# Shaping a minibinder for a phage tail assembly protein

Our target is a phage tail assembly protein from Gammaproteobacteria.

Target sequence: MSSIEVELQHPISIDGAQVKILRLRRPKVRDMLGVEQGARSDAEKEIQLFANLCEVTPEQLLDLDMADYAKLQKAYQDFLS

Starting binder: NQFLELAKEGMEFIIKQILKTIANNNPSADIRRRAQEALRRFRDYLEHRDERTEEELEEILEEIQEIHDEAQ

The two are predicted to dock like this:
Amino acid sequence: MSSIEVELQHPISIDGAQVKILRLRRPKVRDMLGVEQGARSDAEKEIQLFANLCEVTPEQLLDLDMADYAKLQKAYQDFLS
Amino acid sequence: NQFLELAKEGMEFIIKQILKTIANNNPSADIRRRAQEALRRFRDYLEHRDERTEEELEEILEEIQEIHDEAQ
């Protein structure tokens, strides 16, 4: 399975451990289908998608610095290119 | 048209994500501009669906297909 490591400029805490790297898995059709349902906004769907691909919770991603979130967005967009 | 099939399945988020990717990353400025405009049109259609026709949706999805084909 293809994935990419995203180094965080501003580490976050997950379950009491400092996390400096998130591993973003290459998305598949089932990942996209998994976030289509519900009344969530596109922003919420994207956060849920990234949480699934990184195997973390959406709440844990909400602690990211925006610059680090942008790194996840770039990595994800590179997979879709 | 694969985008018509995606829309029939209710997979509108996927269509937007594909267009965003083209708009942000394609090496052609013309293709990037067209993807951004198609994204705007598609969002506007979805927000005002009750005032719009199926024919307009088909036109938007055909343009998206053309942009996608040219982006490949």

Every structure and outcome here is computed rather than measured.

## The start of helix 2

Swap in F13Y on the starting binder, our first reference, and we get a far weaker predicted binder. Binder F13 nestles among target M32, V35, D42, K45 and E46, and its backbone hydrogen-bonds to target E36. Tyrosine adds only a hydroxyl, yet no reliable bound arrangement emerges, suggesting little tolerance for extra size or polarity.

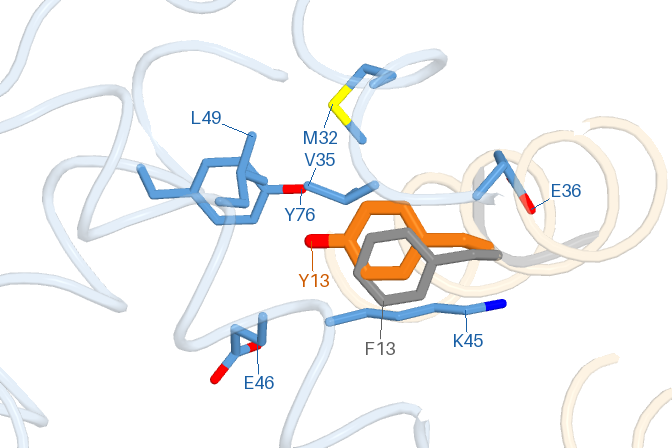
F13Y is overlaid on the earlier pose near target M32, V35 and E46, with the old side chain gray, the new one orange and the target's residues blue. Throughout, dashed lines are the polar contacts of just the one model drawn; the text counts only contacts that most of the models share.

When F13H is introduced instead, predicted binding is greatly weakened, and the binder has no clear placement. Histidine is smaller than phenylalanine, so bulk cannot explain both results. The likelier common thread is polarity where a hydrophobic ring fits.

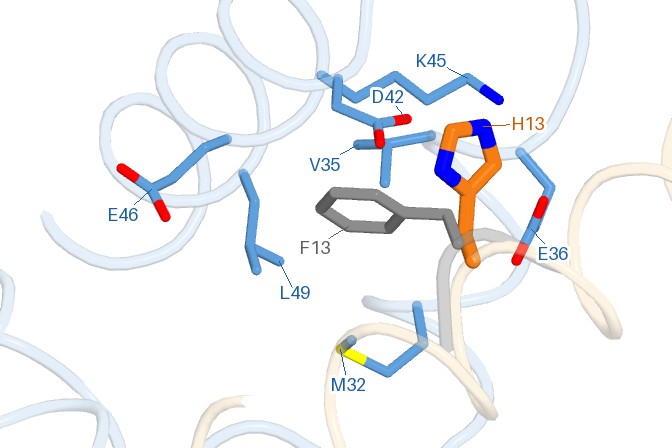
F13H is overlaid on the earlier pose among target M32, V35, D42 and K45.

Should we adopt I14K, we expect the target to be held far more weakly. Binder I14 rests against target M32 and makes another backbone hydrogen bond to target E36. With lysine the complex becomes uncertain, plausibly because a charge is costly to bury against methionine.

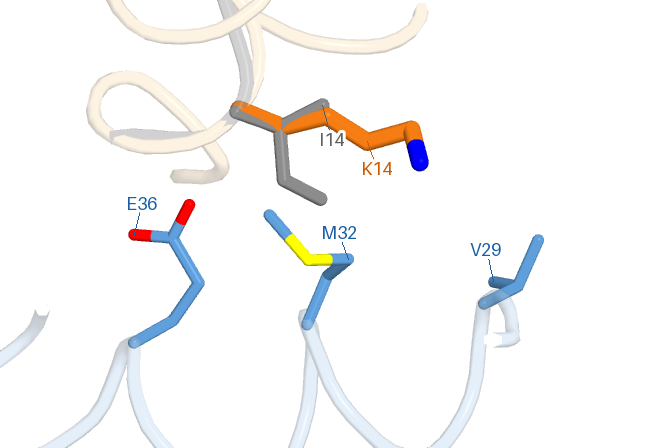
I14K is placed on the earlier pose beside target V29, M32 and E36.

## Along the face of helix 2

Swap in T21D, two turns along, and the modelled binder ends up much weaker. Binder T21 lies against target Q77 and L80, whereas the aspartate variant finds no convincing fit. A carboxylate prefers water, so that leucine is probably a poor neighbour.

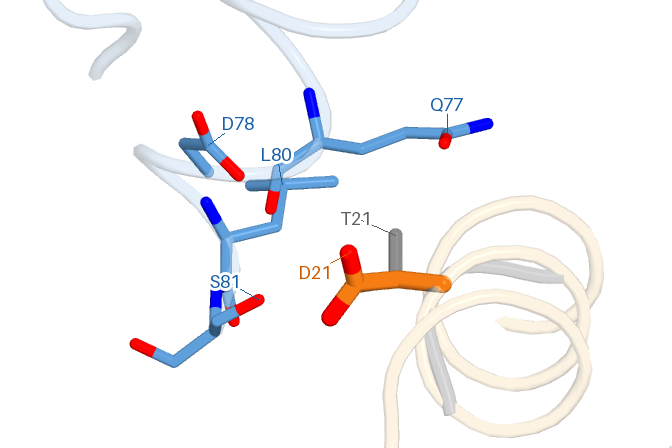
T21D is overlaid on the earlier pose near target Q77, D78 and L80.

When I14R goes into the still unchanged reference, predicted binding falls sharply, again without a dependable pose. Arginine, like lysine, brings a charge to the hydrophobic contact with target M32, and likely pays the same price.

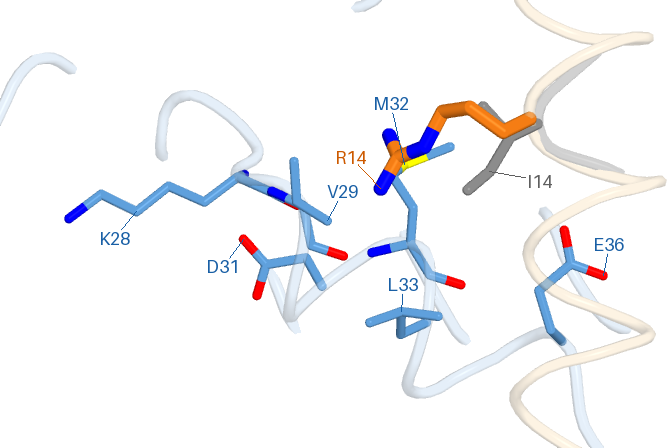
I14R is placed on the earlier pose beside target V29, M32, L33 and E36.

Should we adopt N25Q, the target is predicted to be held more tightly. Binder N25 only grazes target K74, Q77 and S81. Glutamine packs against target Q77 and hydrogen-bonds to D78 and S81, so one extra methylene seems to supply the missing reach. This becomes our reference.

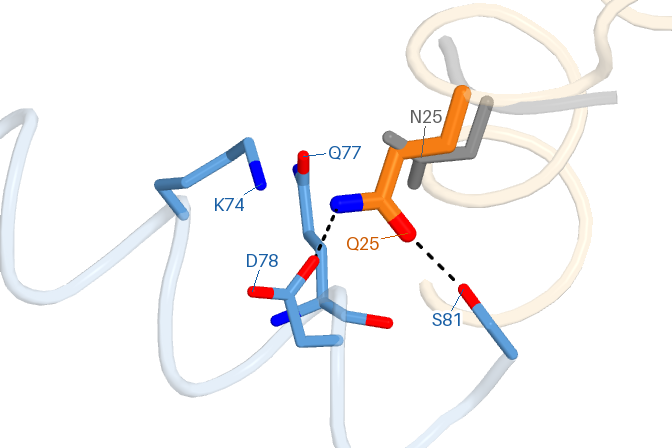
N25Q is shown with target K74, Q77, D78 and S81.

Swap in T21A and we have a stronger predicted binder, which we also keep. Alanine preserves the contacts with target Q77 and L80, suggesting that a small nonpolar group is enough. Meanwhile, binder Q25 trades its hydrogen bonds to target D78 and S81 for one to Q77, so those earlier bonds appear dispensable.

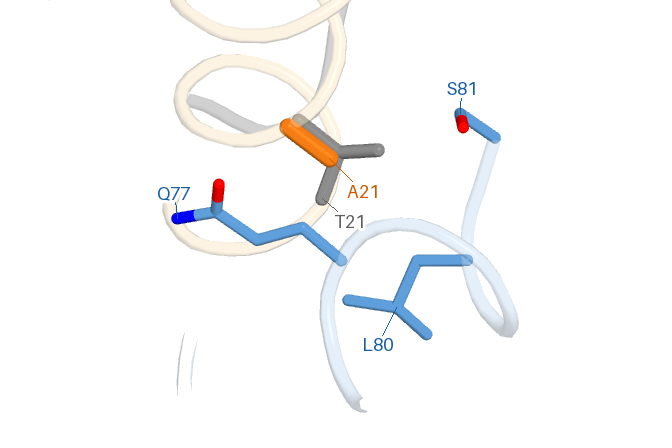
T21A is shown against target Q77, L80 and S81.

## Helix 2 and the loop before it

When F13L+K16R+K20T+R43A is introduced, modelled binding is greatly weakened, and the pose is no longer trustworthy. This step removes the binder's F13 ring and alters two salt bridges, from binder K16 to target D42 and from binder K20 to target E46. Binder R43, on helix 3, has no lasting target contact to lose. We cannot single out a culprit.

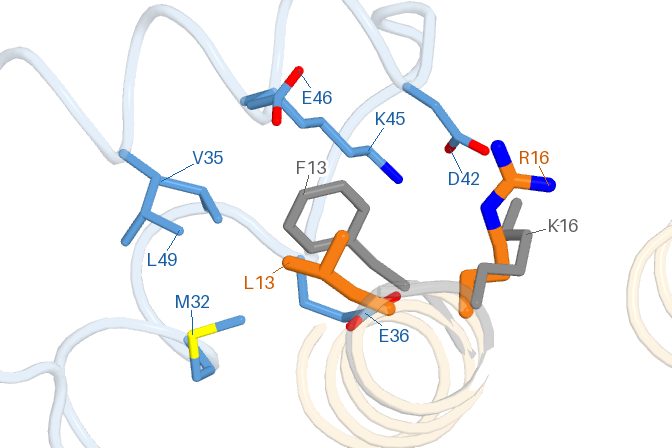
F13L+K16R is overlaid on the earlier pose near target M32, V35, D42 and E46.

Should we adopt G10N+M11Y+K16N+K20H, we expect a far weaker hold. In the reference's loop, G10 brushes target E36 and M11 leans on target L33, but the variant cannot be placed reliably. Losing glycine's flexibility, adding a bulky ring and replacing both salt-bridging lysines could each contribute.

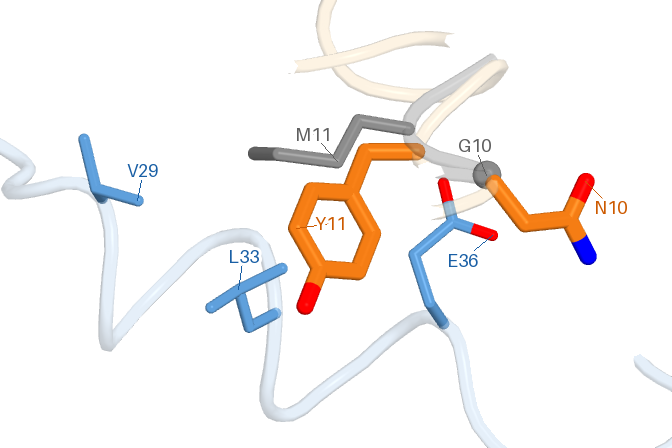
G10N+M11Y is shown beside target V29, L33 and E36.

Swap in I14M and the binder is predicted to end up stronger. Methionine keeps the contact with target M32 and restores the backbone hydrogen bond to target E36, which the reference lacks at this position. Binder Q17 now also touches target M32, although binder K16 stops packing against target D42. A flexible, unbranched hydrophobic chain may settle in more easily, and we carry it forward.

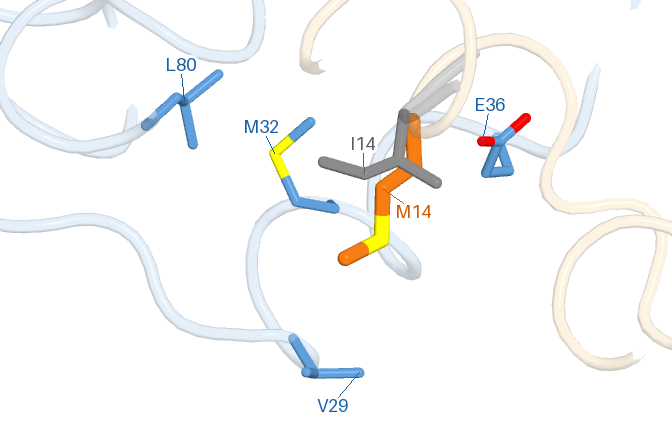
I14M is shown with target V29, M32, E36 and L80.

When M11F+E12S+M14L+I18L enters this new reference, predicted binding drops steeply. Yet binder F11 reaches target V29 in place of M32, binder S12 gains a backbone hydrogen bond to target E36, and binder L18 meets target L80. Binder L14 keeps methionine's contacts, though binder Q17 loses target M32. These contacts do not readily explain so large a drop.

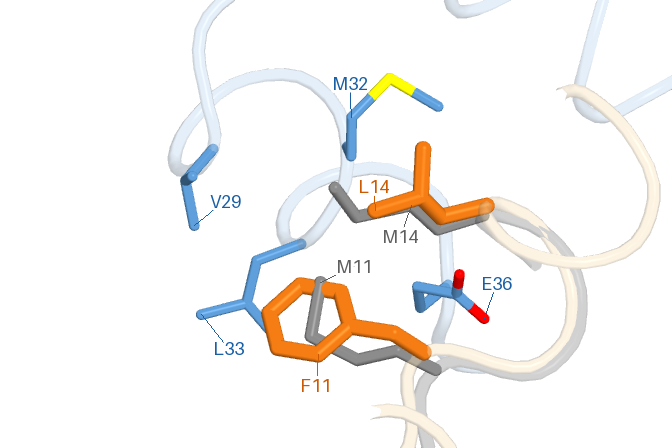
M11F+M14L is shown near target V29, M32, L33 and E36.

Should we adopt M14W, the predicted grip is far weaker. Tryptophan retains the contacts with target M32 and E36 and adds V29, but binder Q17 again parts from target M32. Perhaps the large, rigid ring disturbs the neighbouring fit, so that being hydrophobic is not enough.

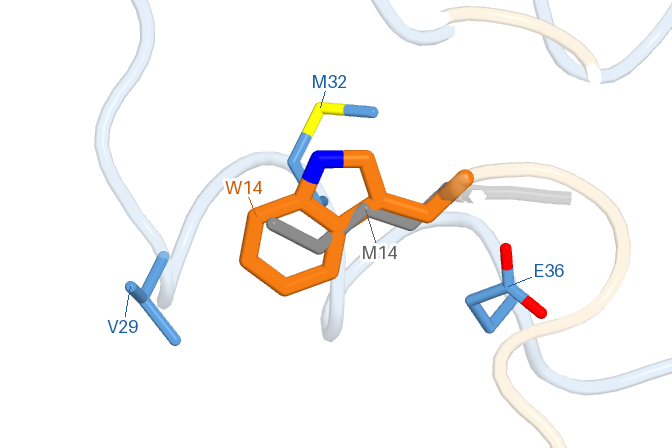
M14W is shown against target V29, M32 and E36.

## Across the binding face

Swap in Q17N+I18L+A21L+Q25L and we get a much weaker predicted binder, with no well-defined pose. Binder Q17 normally hydrogen-bonds to target E46 and Y76, which shorter asparagine may not reach. Leucine could also crowd target Q77 and L80 at binder position 21, and it removes the amide at 25. Binder I18 only skims target L80, and we cannot separate these effects.

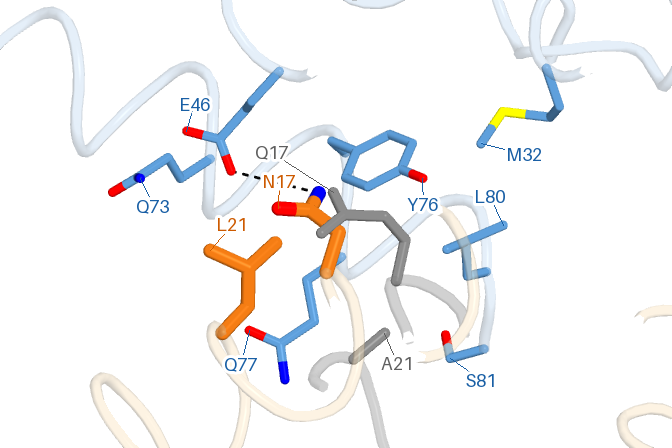
Q17N+A21L is shown with target M32, E46, Y76, Q77 and L80.

When M11L+F13N+K20L+Q25V is introduced, computed binding is greatly weakened and the docking is uncertain. Replacing binder F13 with a small polar residue is a natural suspect, given our first steps. But the binder's contacts with target L33 through M11 and target Q77 through Q25 are also at stake.

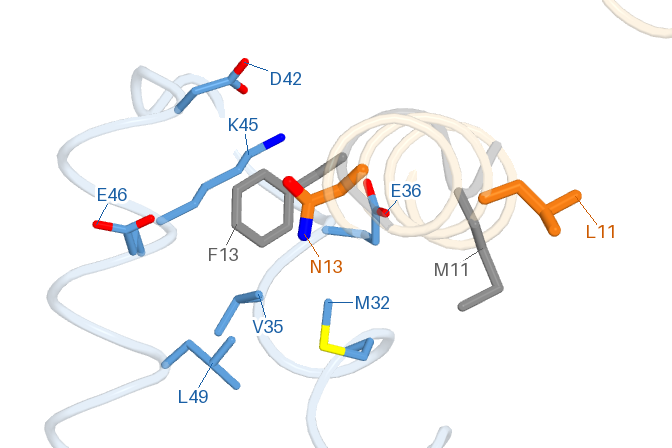
M11L+F13N is overlaid on the earlier pose near target M32, V35, E36 and K45.

Should we adopt M11Q+E12S+M14I+I18L, we expect the target to be held far more loosely. Binder positions 11 and 13 both lose target M32, even as binder I14 adds target L33 and E36, and binder L18 meets target L80. Giving up binder M14 may contribute, as may E12S+I18L, now present in two poor combinations.

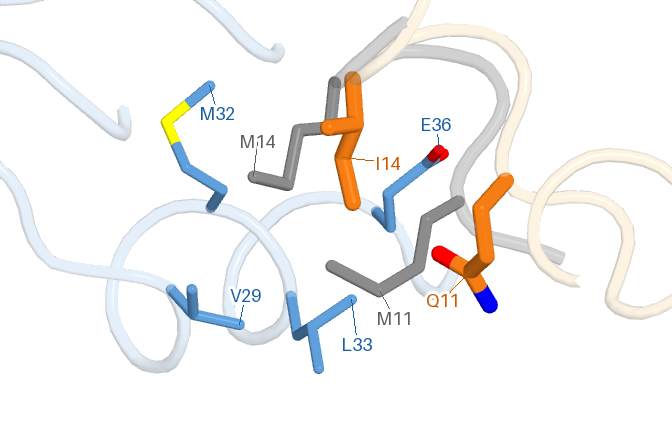
M11Q+M14I is shown beside target V29, M32, L33 and E36.

Swap in M14I+A21T+Q25N+R49E and the modelled binder ends up far weaker. This undoes all three retained swaps, while binder position 49 stays clear of the target. Binder T21 shifts from target Q77 to S81, binder N25 makes only glancing contact, and binder N24 loses its hydrogen bond and packing with target Q77. That loosening plausibly accounts for part of the loss.

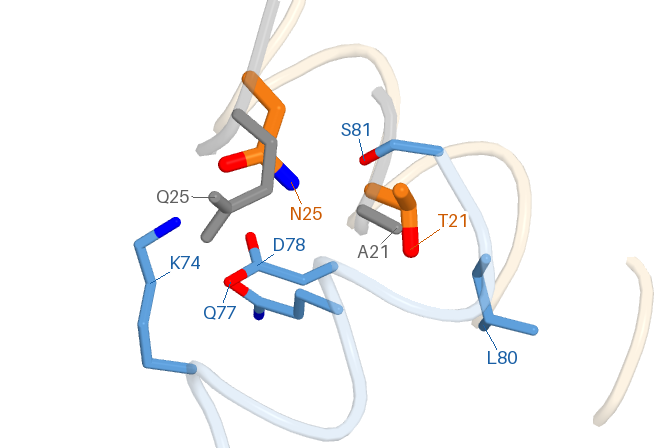
A21T+Q25N is shown with target K74, Q77, L80 and S81.

When E9L+M11A+E12D+E37R is introduced, predicted binding improves, and we keep all four swaps. Binder A11 retains target E36 but gives up M32 and L33, and binder F13 also loses target M32. Binder D12 merely brushes target E36, while binder L9 and R37, on helices 1 and 3, make no persistent target contact. The contacts do not explain the gain, and no single swap can claim it.

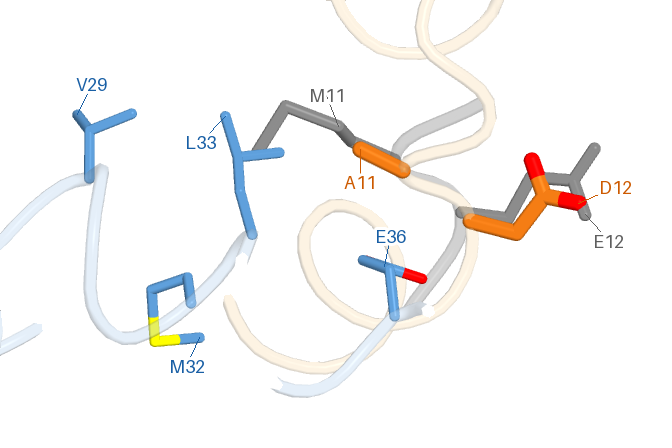
M11A+E12D is shown near target V29, M32, L33 and E36.

## The whole interface

Our best design carries E9L+M11A+E12D+I14M+T21A+N25Q+E37R. It has a confidently modelled interface and is predicted to bind far better than the start.

Final binder: NQFLELAKLGADFMIKQILKAIANQNPSADIRRRAQRALRRFRDYLEHRDERTEEELEEILEEIQEIHDEAQ

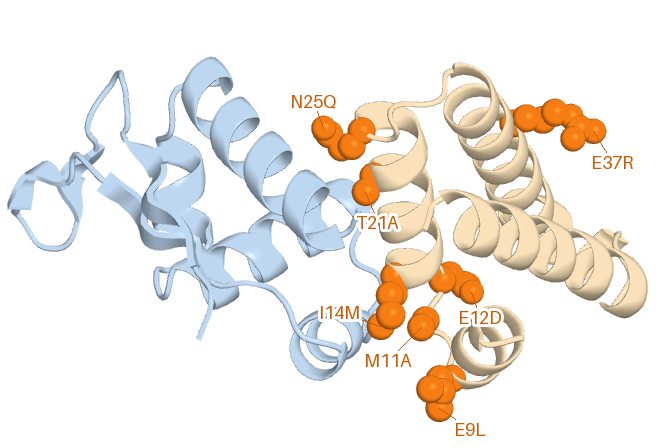
The final complex shows the target in pale blue and the binder in pale orange, with side chains that differ from the start as orange spheres.

So what does this target want? The predictions favor an interface carried by binder helix 2. It begins with phenylalanine at 13, against target V35 and its neighbours, and flexible, hydrophobic methionine at 14, against target M32 and L33. Both hydrogen-bond through their backbones to target E36. In the middle, binder K16 forms a salt bridge with target D42, and binder Q17 hydrogen-bonds to target E46 and Y76, though neither is tested alone.

Farther along, the predictions favor small alanine at binder position 21, against target Q77 and L80, and the longer amide of glutamine at 25, which joins binder N24 in hydrogen-bonding to target Q77. In the binder, they argue against polar rings at 13, positive charge or a bulky ring at 14, and aspartate at 21. They also caution against chasing extra contacts, since the best design manages with just an alanine at loop position 11.